Q: Which surface of the target does the binder cover?

A: The target is methylated-DNA--protein-cysteine methyltransferase from Paenibacillaceae. The 94-residue minibinder covers a long loop with exposed backbone, the helix that follows it, and neighbouring patches, mainly using its own helices 1 and 5.

Q: The target sequence is: MIIKKYRHTVIGLNKPWTLIATERGISQLLYPPHVAALAGLDQAIADAAQLDENPALFADFGIIDLLEQYFAGVPVSFDNVPLDVGGTPFQQSVWMALSEIPHGATWTYKQLADTIGKPAAVRAVGTAIGRNPLPVVLPCHRVVGSNGTLTGFRGGLQMKKDILALEGVTQMEASGHERFQF

The starting binder is: SERLRRLHRSQAEIAIDYVRRSPRFLELFRAFIAFYARGFPDDRRGIELLRELAEALAAGDAERIVDLFARMSKRLKRYLNLFLSYIAHRLRAE

Structure prediction before any mutation:
């Protein structure tokens, strides 16, 4: 079955983010161009530019209003926004666990691994977090290193710091282990 | 709200269409119920709502599905939202 995709632009942190959705739900949120020189991001944005717009669809999902409020610093819930993401069963379990982390709170990678019942899988959890198609909505930015340091983030450590600051989480230190995953 | 009820109706009709097109939808959904029950055995209301949802999906009863969505907890909605997406993607690949 072929399902049509649509695009929409939302301004966050004074930069354009690209939403992609199907009639079933939101499927991707792309970081702004050039934010972290992510491999494939510029191509993904260019590919998304070929998609039709459908403002009514995104408005019906409620996602536009929620993201505007979120980027204004207001705590929001995305629980009623339909999603259309794939992933392996392991990735799904990790992304479900991300949704348990409240606005303004952080968990460690170890805490997330424990929550999904796989305490030995901390590195695999980190890889699954890096493959999150819906940053912000599935709050991968809320997972930090064991001593409260910032580690790996697909949008770059400055973007992670800026997003956490929107939630009132400040005083973070970058770790010596920056990792970029696409 | 009115927007949420419209959204839930649209999502219910999409799910009914998947069930009609693939009998494996309900098989995978029942596996999800078992998964949820193992993770949250104390959520007896949520587990019962999921069983009722399976019946409503099998019957194609969109109004019942909308009513069931409205009664679900935040946690149940989070897990259901992601798992319905997983089922849909898995069935597209088949």
């Amino acid at each position: 079955m072929i399902i049509k995709k649509y695009r929409h632009t939302v301004i966050g942190l004074n930069k354009p983010w690209t939403l992609i959705a199907t009639e079933r739900g939101i499927s991707q949120l792309l970081y702004p161009p050039h934010v972290a020189a992510l491999a494939g991001l510029d191509q993904a944005i260019a590919d998304a530019a070929q998609l039709d717009e459908n403002p009514a669809l995104f408005a019906d999902f409620g996602i536009i209003d929620l993201l505007e409020q979120y980027f204004a610093g207001v705590p929001v819930s995305f629980d009623n926004v339909p999603l259309d993401v794939g992933g392996t069963p392991f990735q799904q379990s990790v992304w479900m666990a991300l949704s348990e982390i409240p606005h303004g709170a952080t968990w460690t990678y170890k805490q997330l691994a424990d929550t999904i019942g796989k305490p030995a899988a901390v590195r695999a959890v980190g890889t699954a977090i890096g493959r999150n198609p819906l940053p912000v909505v599935l709050p991968c930015h809320r997972v930090v290193g064991s001593n409260g340091t910032l580690t790996g983030f697909r949008g770059g450590l400055q973007m992670k710091k800026d997003i956490l600051a929107l939630e009132g989480v400040t005083q973070m230190e970058a770790s010596g282990h920056e990792r970029f995953q696409f | 709200s009115e927007r949420l009820r419209r959204l839930h109706r649209s999502q219910a009709e999409i799910a009914i269409d998947y069930v009609r097109r693939s009998p494996r939808f309900l098989e995978l959904f029942r596996a999800f119920i078992a998964f949820y029950a193992r993770g949250f055995p104390d959520d007896r209301r949520g587990i019962e709502l999921l069983r009722e949802l399976a019946e409503a999906l099998a019957a194609g009863d969109a109004e019942r599905i909308v009513d069931l969505f409205a009664r679900m907890s935040k946690r149940l909605k989070r897990y259901l939202n992601l798992f319905l997406s997983y089922i849909a993607h898995r069935l597209r690949a088949e």

What kind of evidence do we have?

A: All structures and changes in binding here come from computation, not measurement.

Q: The first round swaps in K74Y on the binder. What happens?

A: The modelled interaction gets much weaker. K74, in helix 5, only grazes target D79, and with tyrosine there the binder cannot be placed reliably. A bulky ring may be hard to accommodate at this spot.

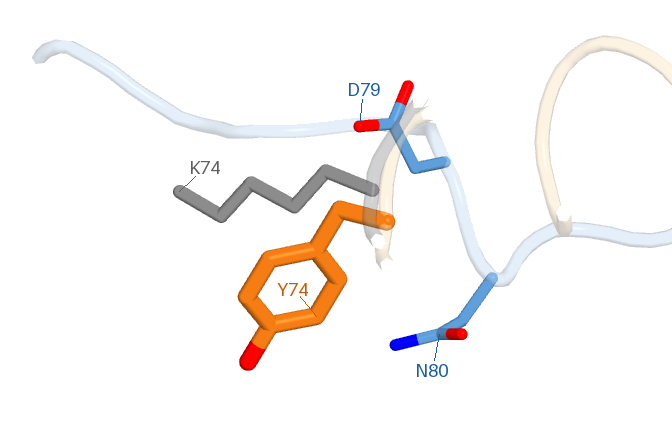
K74Y near target D79 and N80, with the old side chain gray, the new one orange and target residues blue. Here and below, any dashes link polar atoms that lie close in one sampled model; only those that persist from model to model count as bonds in the text.

Q: What about N81L, also from the start?

A: It is predicted to be strongly deleterious. Binder N81, in helix 5, hydrogen-bonds to the backbone of target V81 and L83. Leucine's side chain cannot make such bonds, which may be why the variant has no dependable binding arrangement.

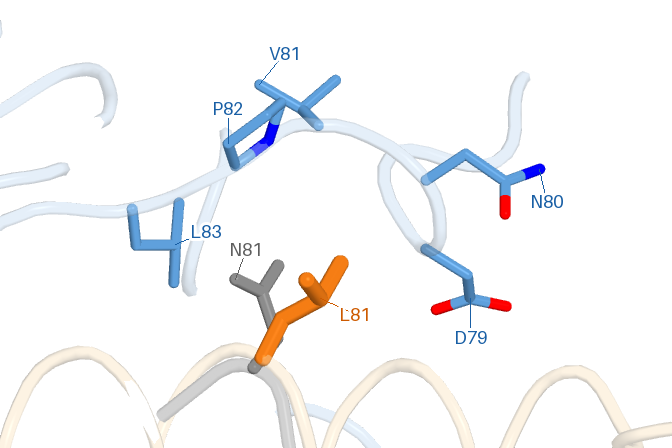
N81L beside the target loop from D79 to L83.

Q: And K74G?

A: This is expected to be a much stronger binder, and it becomes the baseline. Glycine still only skims target D79, but binder R78 gains a hydrogen bond to the backbone of target S99, and binder Y79 now rests against target E100. Removing the side chain plausibly lets helix 5 settle better, which also fits the tyrosine result.

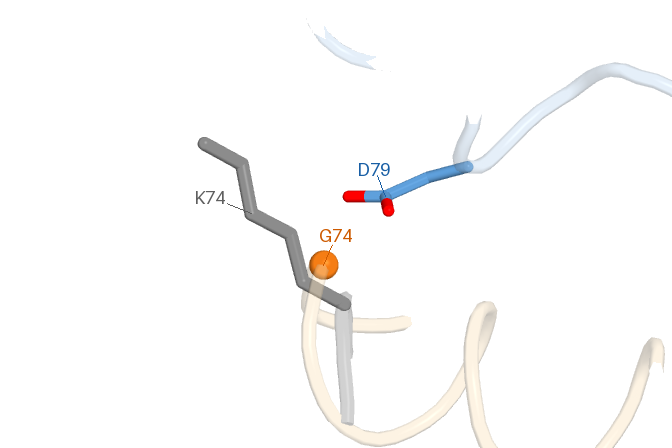
K74G next to target D79.

Q: With G74 in place, how does N81S fare?

A: It is far inferior by the score and is dropped. In this baseline, asparagine bonds to the backbone of target V81 and leans on target L83. Serine bonds to the L83 backbone instead, and the binder shifts: its Y79, S85 and R92 lose contact with target E100, L83 and I3, respectively. The shorter side chain may pull the helix out of position to reach its partner.

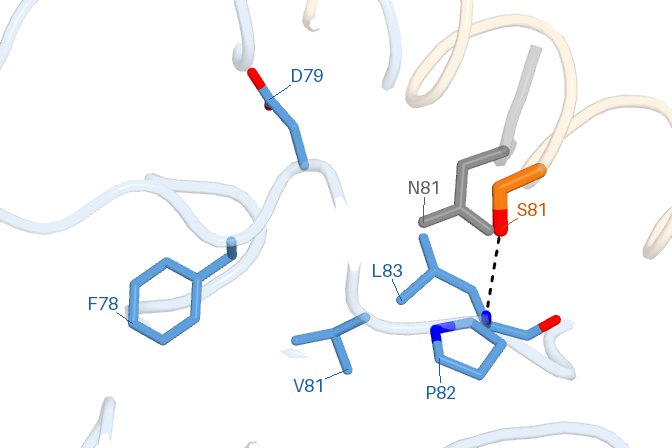
N81S with target D79, V81, P82 and L83.

Q: What does L4Q do in helix 1?

A: It is predicted to weaken binding, so leucine stays. Binder L4 lies against target N80, whereas glutamine hardly reaches it. The packing seems to matter more than offering a polar partner to this polar residue.

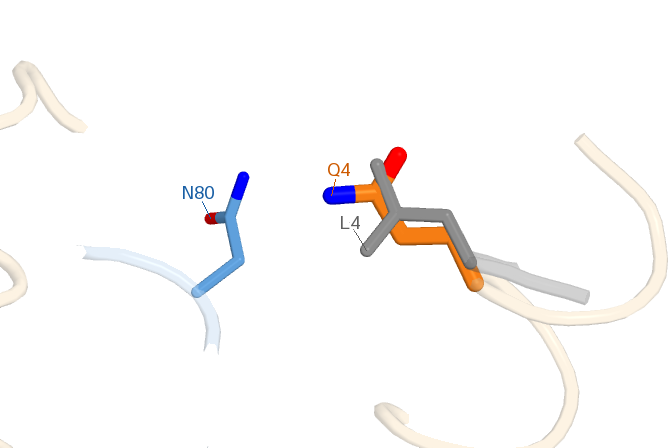
L4Q beside target N80.

Q: And Y86L in helix 5?

A: The modelled interaction gets weaker, and the baseline holds. Tyrosine sits against target P89 and Q92. Leucine keeps Q92 but trades P89 for target V85 and G86, while binder N81 loses its packing with target L83. Aromatic rings often stack well on proline, which could explain the preference.

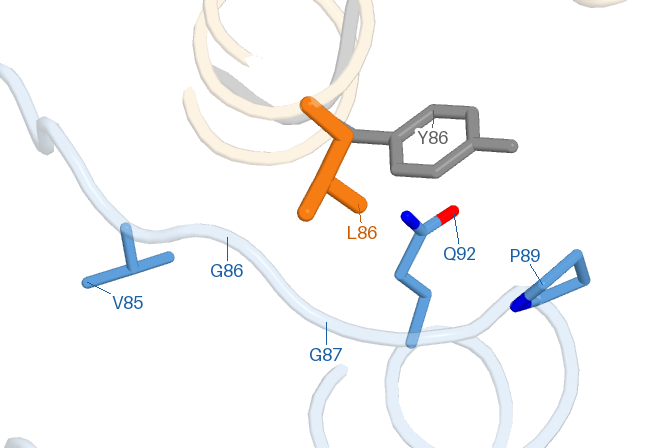
Y86L among target V85, G86, P89 and Q92.

Q: How does N81K compare?

A: It is expected to be a far weaker binder. Where asparagine bonds to the backbone of target V81, lysine leaves the binder's placement uncertain. It can donate hydrogen bonds, but its length and charge probably fit poorly so close to the loop.

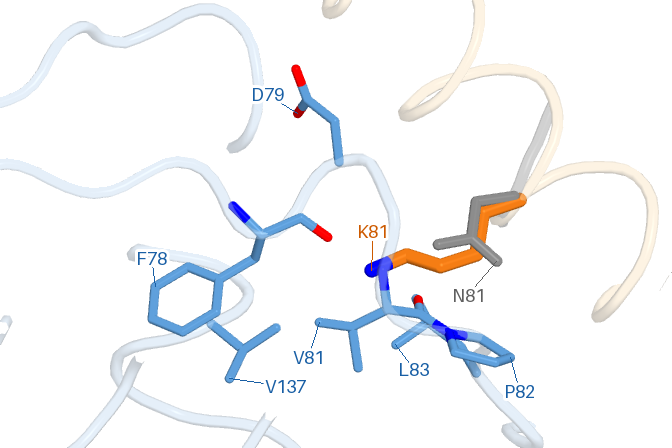
N81K laid onto the baseline's pose, near target D79, V81, L83 and V137.

Q: What comes of S85V+H89W?

A: The pair is predicted to be strongly deleterious. Both baseline residues sit in helix 5 along the target loop: S85 hydrogen-bonds to the backbone of target V85, and H89 touches target V85 and G86. The variant gives no trustworthy complex. Losing the hydroxyl or adding a large ring could be responsible, but this round cannot separate them.

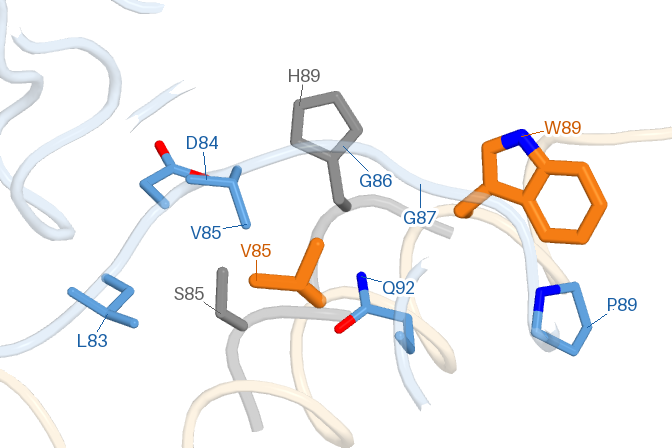
S85V+H89W by target L83, D84, V85 and G86.

Q: And K77N?

A: Predicted binding weakens sharply. Binder K77, in helix 5, lies along target D79 and N80 and hydrogen-bonds to N80. With asparagine, no reliable pose emerges. Lysine's reach, and its positive charge near an aspartate, may both count.

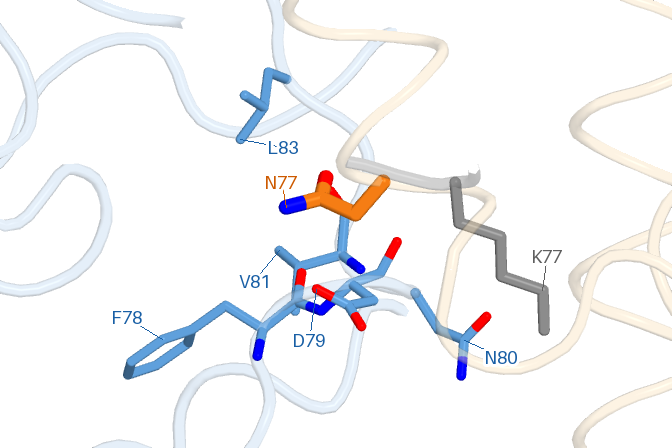
K77N laid onto the baseline's pose, near target D79, N80 and V81.

Q: Back in helix 1, what about Y18L?

A: It is predicted to be neutral and is not carried forward. Tyrosine only brushes target R24 in this baseline, and leucine makes no lasting contact, so there seems little to lose. Binder F40 and R75 pick up contacts with target E100, without a net benefit.

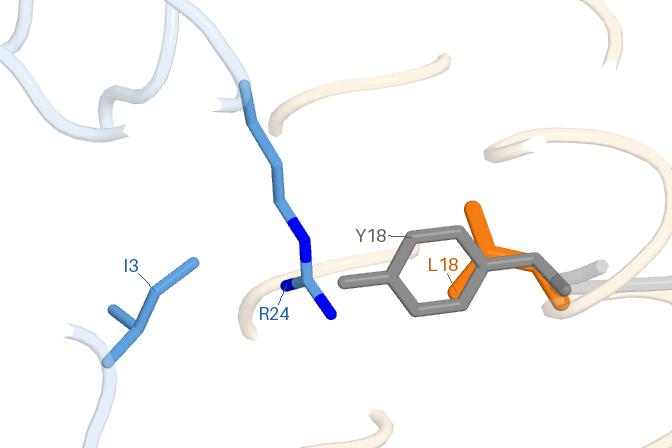
Y18L with target I3 and R24.

Q: And Q11M, in the same helix?

A: It is inferior by the score, so glutamine remains. Both side chains rest against target P82, and the contacts do not explain the difference.

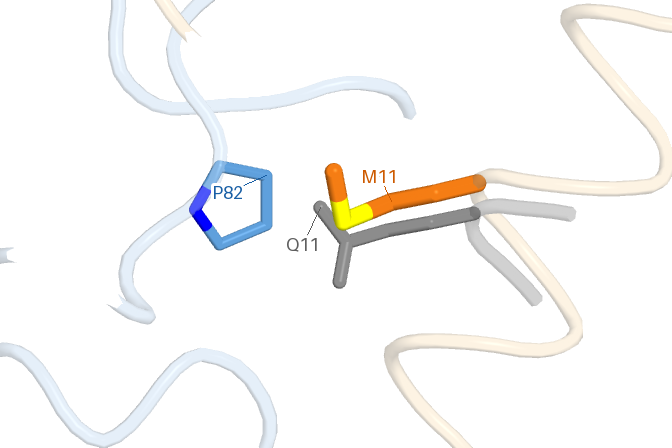
Q11M beside target P82.

Q: What does F83G do?

A: It is predicted to strengthen binding, and it joins K74G in the baseline. Phenylalanine and glycine alike make only marginal contact with target M96 from helix 5, so the contacts offer no clear cause. Less bulk might let the binder's helices adjust, but that is conjecture.

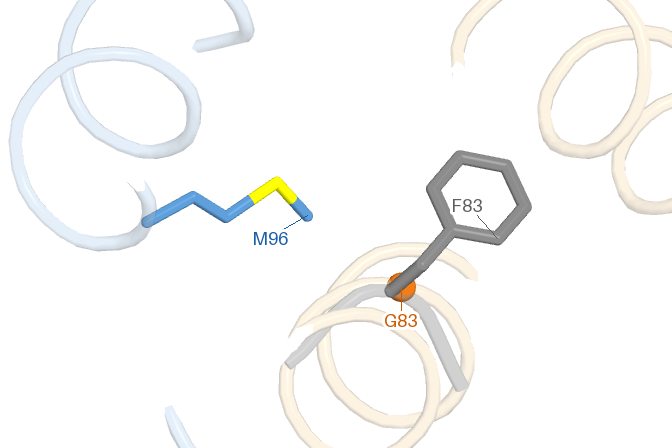
F83G near target M96.

Q: How about G39R+R92D?

A: The modelled interaction gets stronger, and both swaps enter the baseline. In helix 2, G39 has no stable target contact, whereas arginine forms a salt bridge with target E100 and lies against target I116. In helix 5, R92 pairs with target D84 but sits near the like charge of target R24. Aspartate makes a salt bridge with R24 instead, and touches target M1 rather than I3.

Binder Y18 and H89 also gain hydrogen bonds to target R24. In exchange, binder R75 loses its bridge to target E100, and binder Q11 and H89 lose bonds to the target backbone. Better charge matching is a likely reason for the gain, though neither swap can be credited alone.

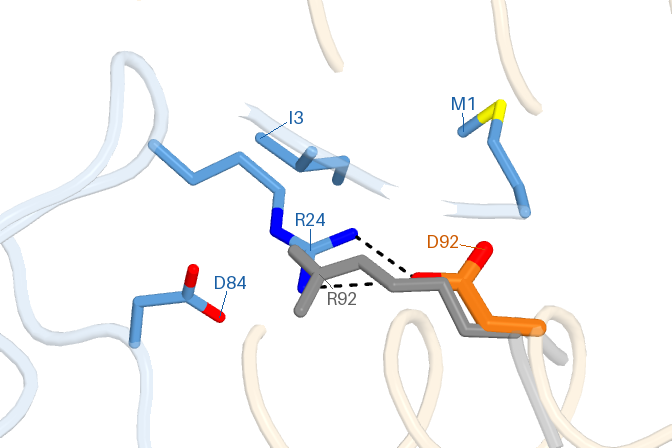
R92D with target M1, I3, R24 and D84.

Q: From there, what happens with I14D+L82V?

A: It is expected to be a much weaker binder and is dropped. Binder L82, in helix 5, nestles among target L83, Q92, W95, M96 and L138, a largely hydrophobic pocket. The shorter valine reaches only Q92 and M96. In helix 1, I14 rests against target R24, which aspartate scarcely contacts despite its opposite charge. Binder K77 also loses its packing with target D79, and binder H89 its bond to R24. An underfilled pocket is a plausible cause, but either swap could contribute.

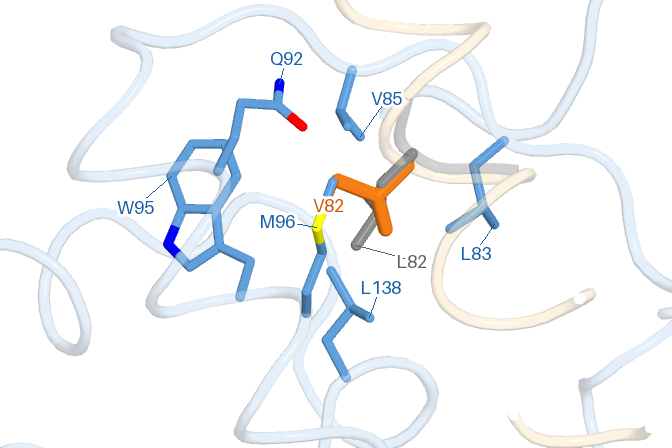
L82V among target L83, Q92, W95, M96 and L138.

Q: And N81S on the current baseline?

A: Here it is predicted to be neutral, and asparagine stays. Binder N81 bonds to the backbone of target D79 and V81, while serine again bonds to that of target L83. This time the shift seen earlier does not appear. Perhaps the intervening swaps steady the binder enough to tolerate a shorter side chain. The same swap can thus fare quite differently in different backgrounds.

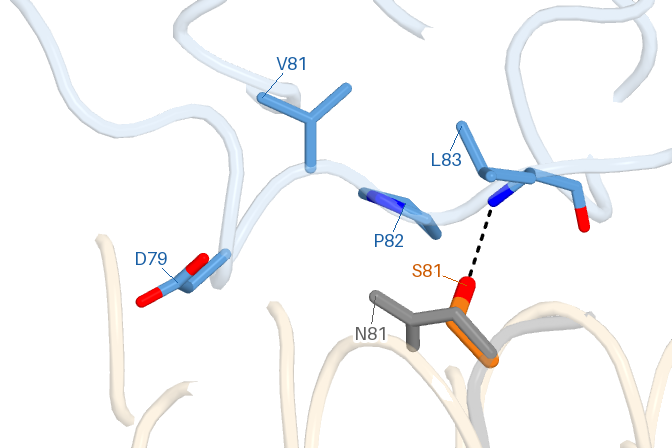
N81S near target D79, V81, P82 and L83.

Q: Which design comes out best overall?

A: The one carrying G39R+K74G+F83G+R92D, which is far superior to the start by the score and has a confidently predicted interface.

Its sequence is: SERLRRLHRSQAEIAIDYVRRSPRFLELFRAFIAFYARRFPDDRRGIELLRELAEALAAGDAERIVDLFARMSGRLKRYLNLGLSYIAHRLDAE

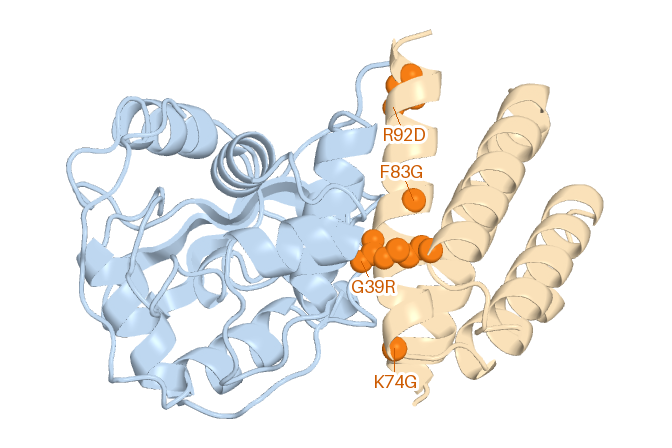
The whole final complex, with the target pale blue, the binder pale orange and side chains that differ from the start as orange spheres.

Q: So what does this target want from a binder?

A: The predictions favor an interface carried by binder helix 5. Along the target loop, they favor a long, positive K77 and compact hydrogen-bonding residues at binder positions 81 and 85, with H89 alongside. Asparagine is the dependable choice at 81, where serine is tolerated in only one background. Binder L82 fills the hydrophobic pocket, and Y86 sets a ring against target P89. Helix 1 adds support, with L4 and Q11 preferred.

They also favor glycine at binder positions 74 and 83 and, taken together, a positive residue at 39 facing target E100 and a negative one at 92 facing target R24. They argue against an aromatic ring at 74, leucine or lysine at 81, asparagine at 77, and the pairs S85V+H89W and I14D+L82V.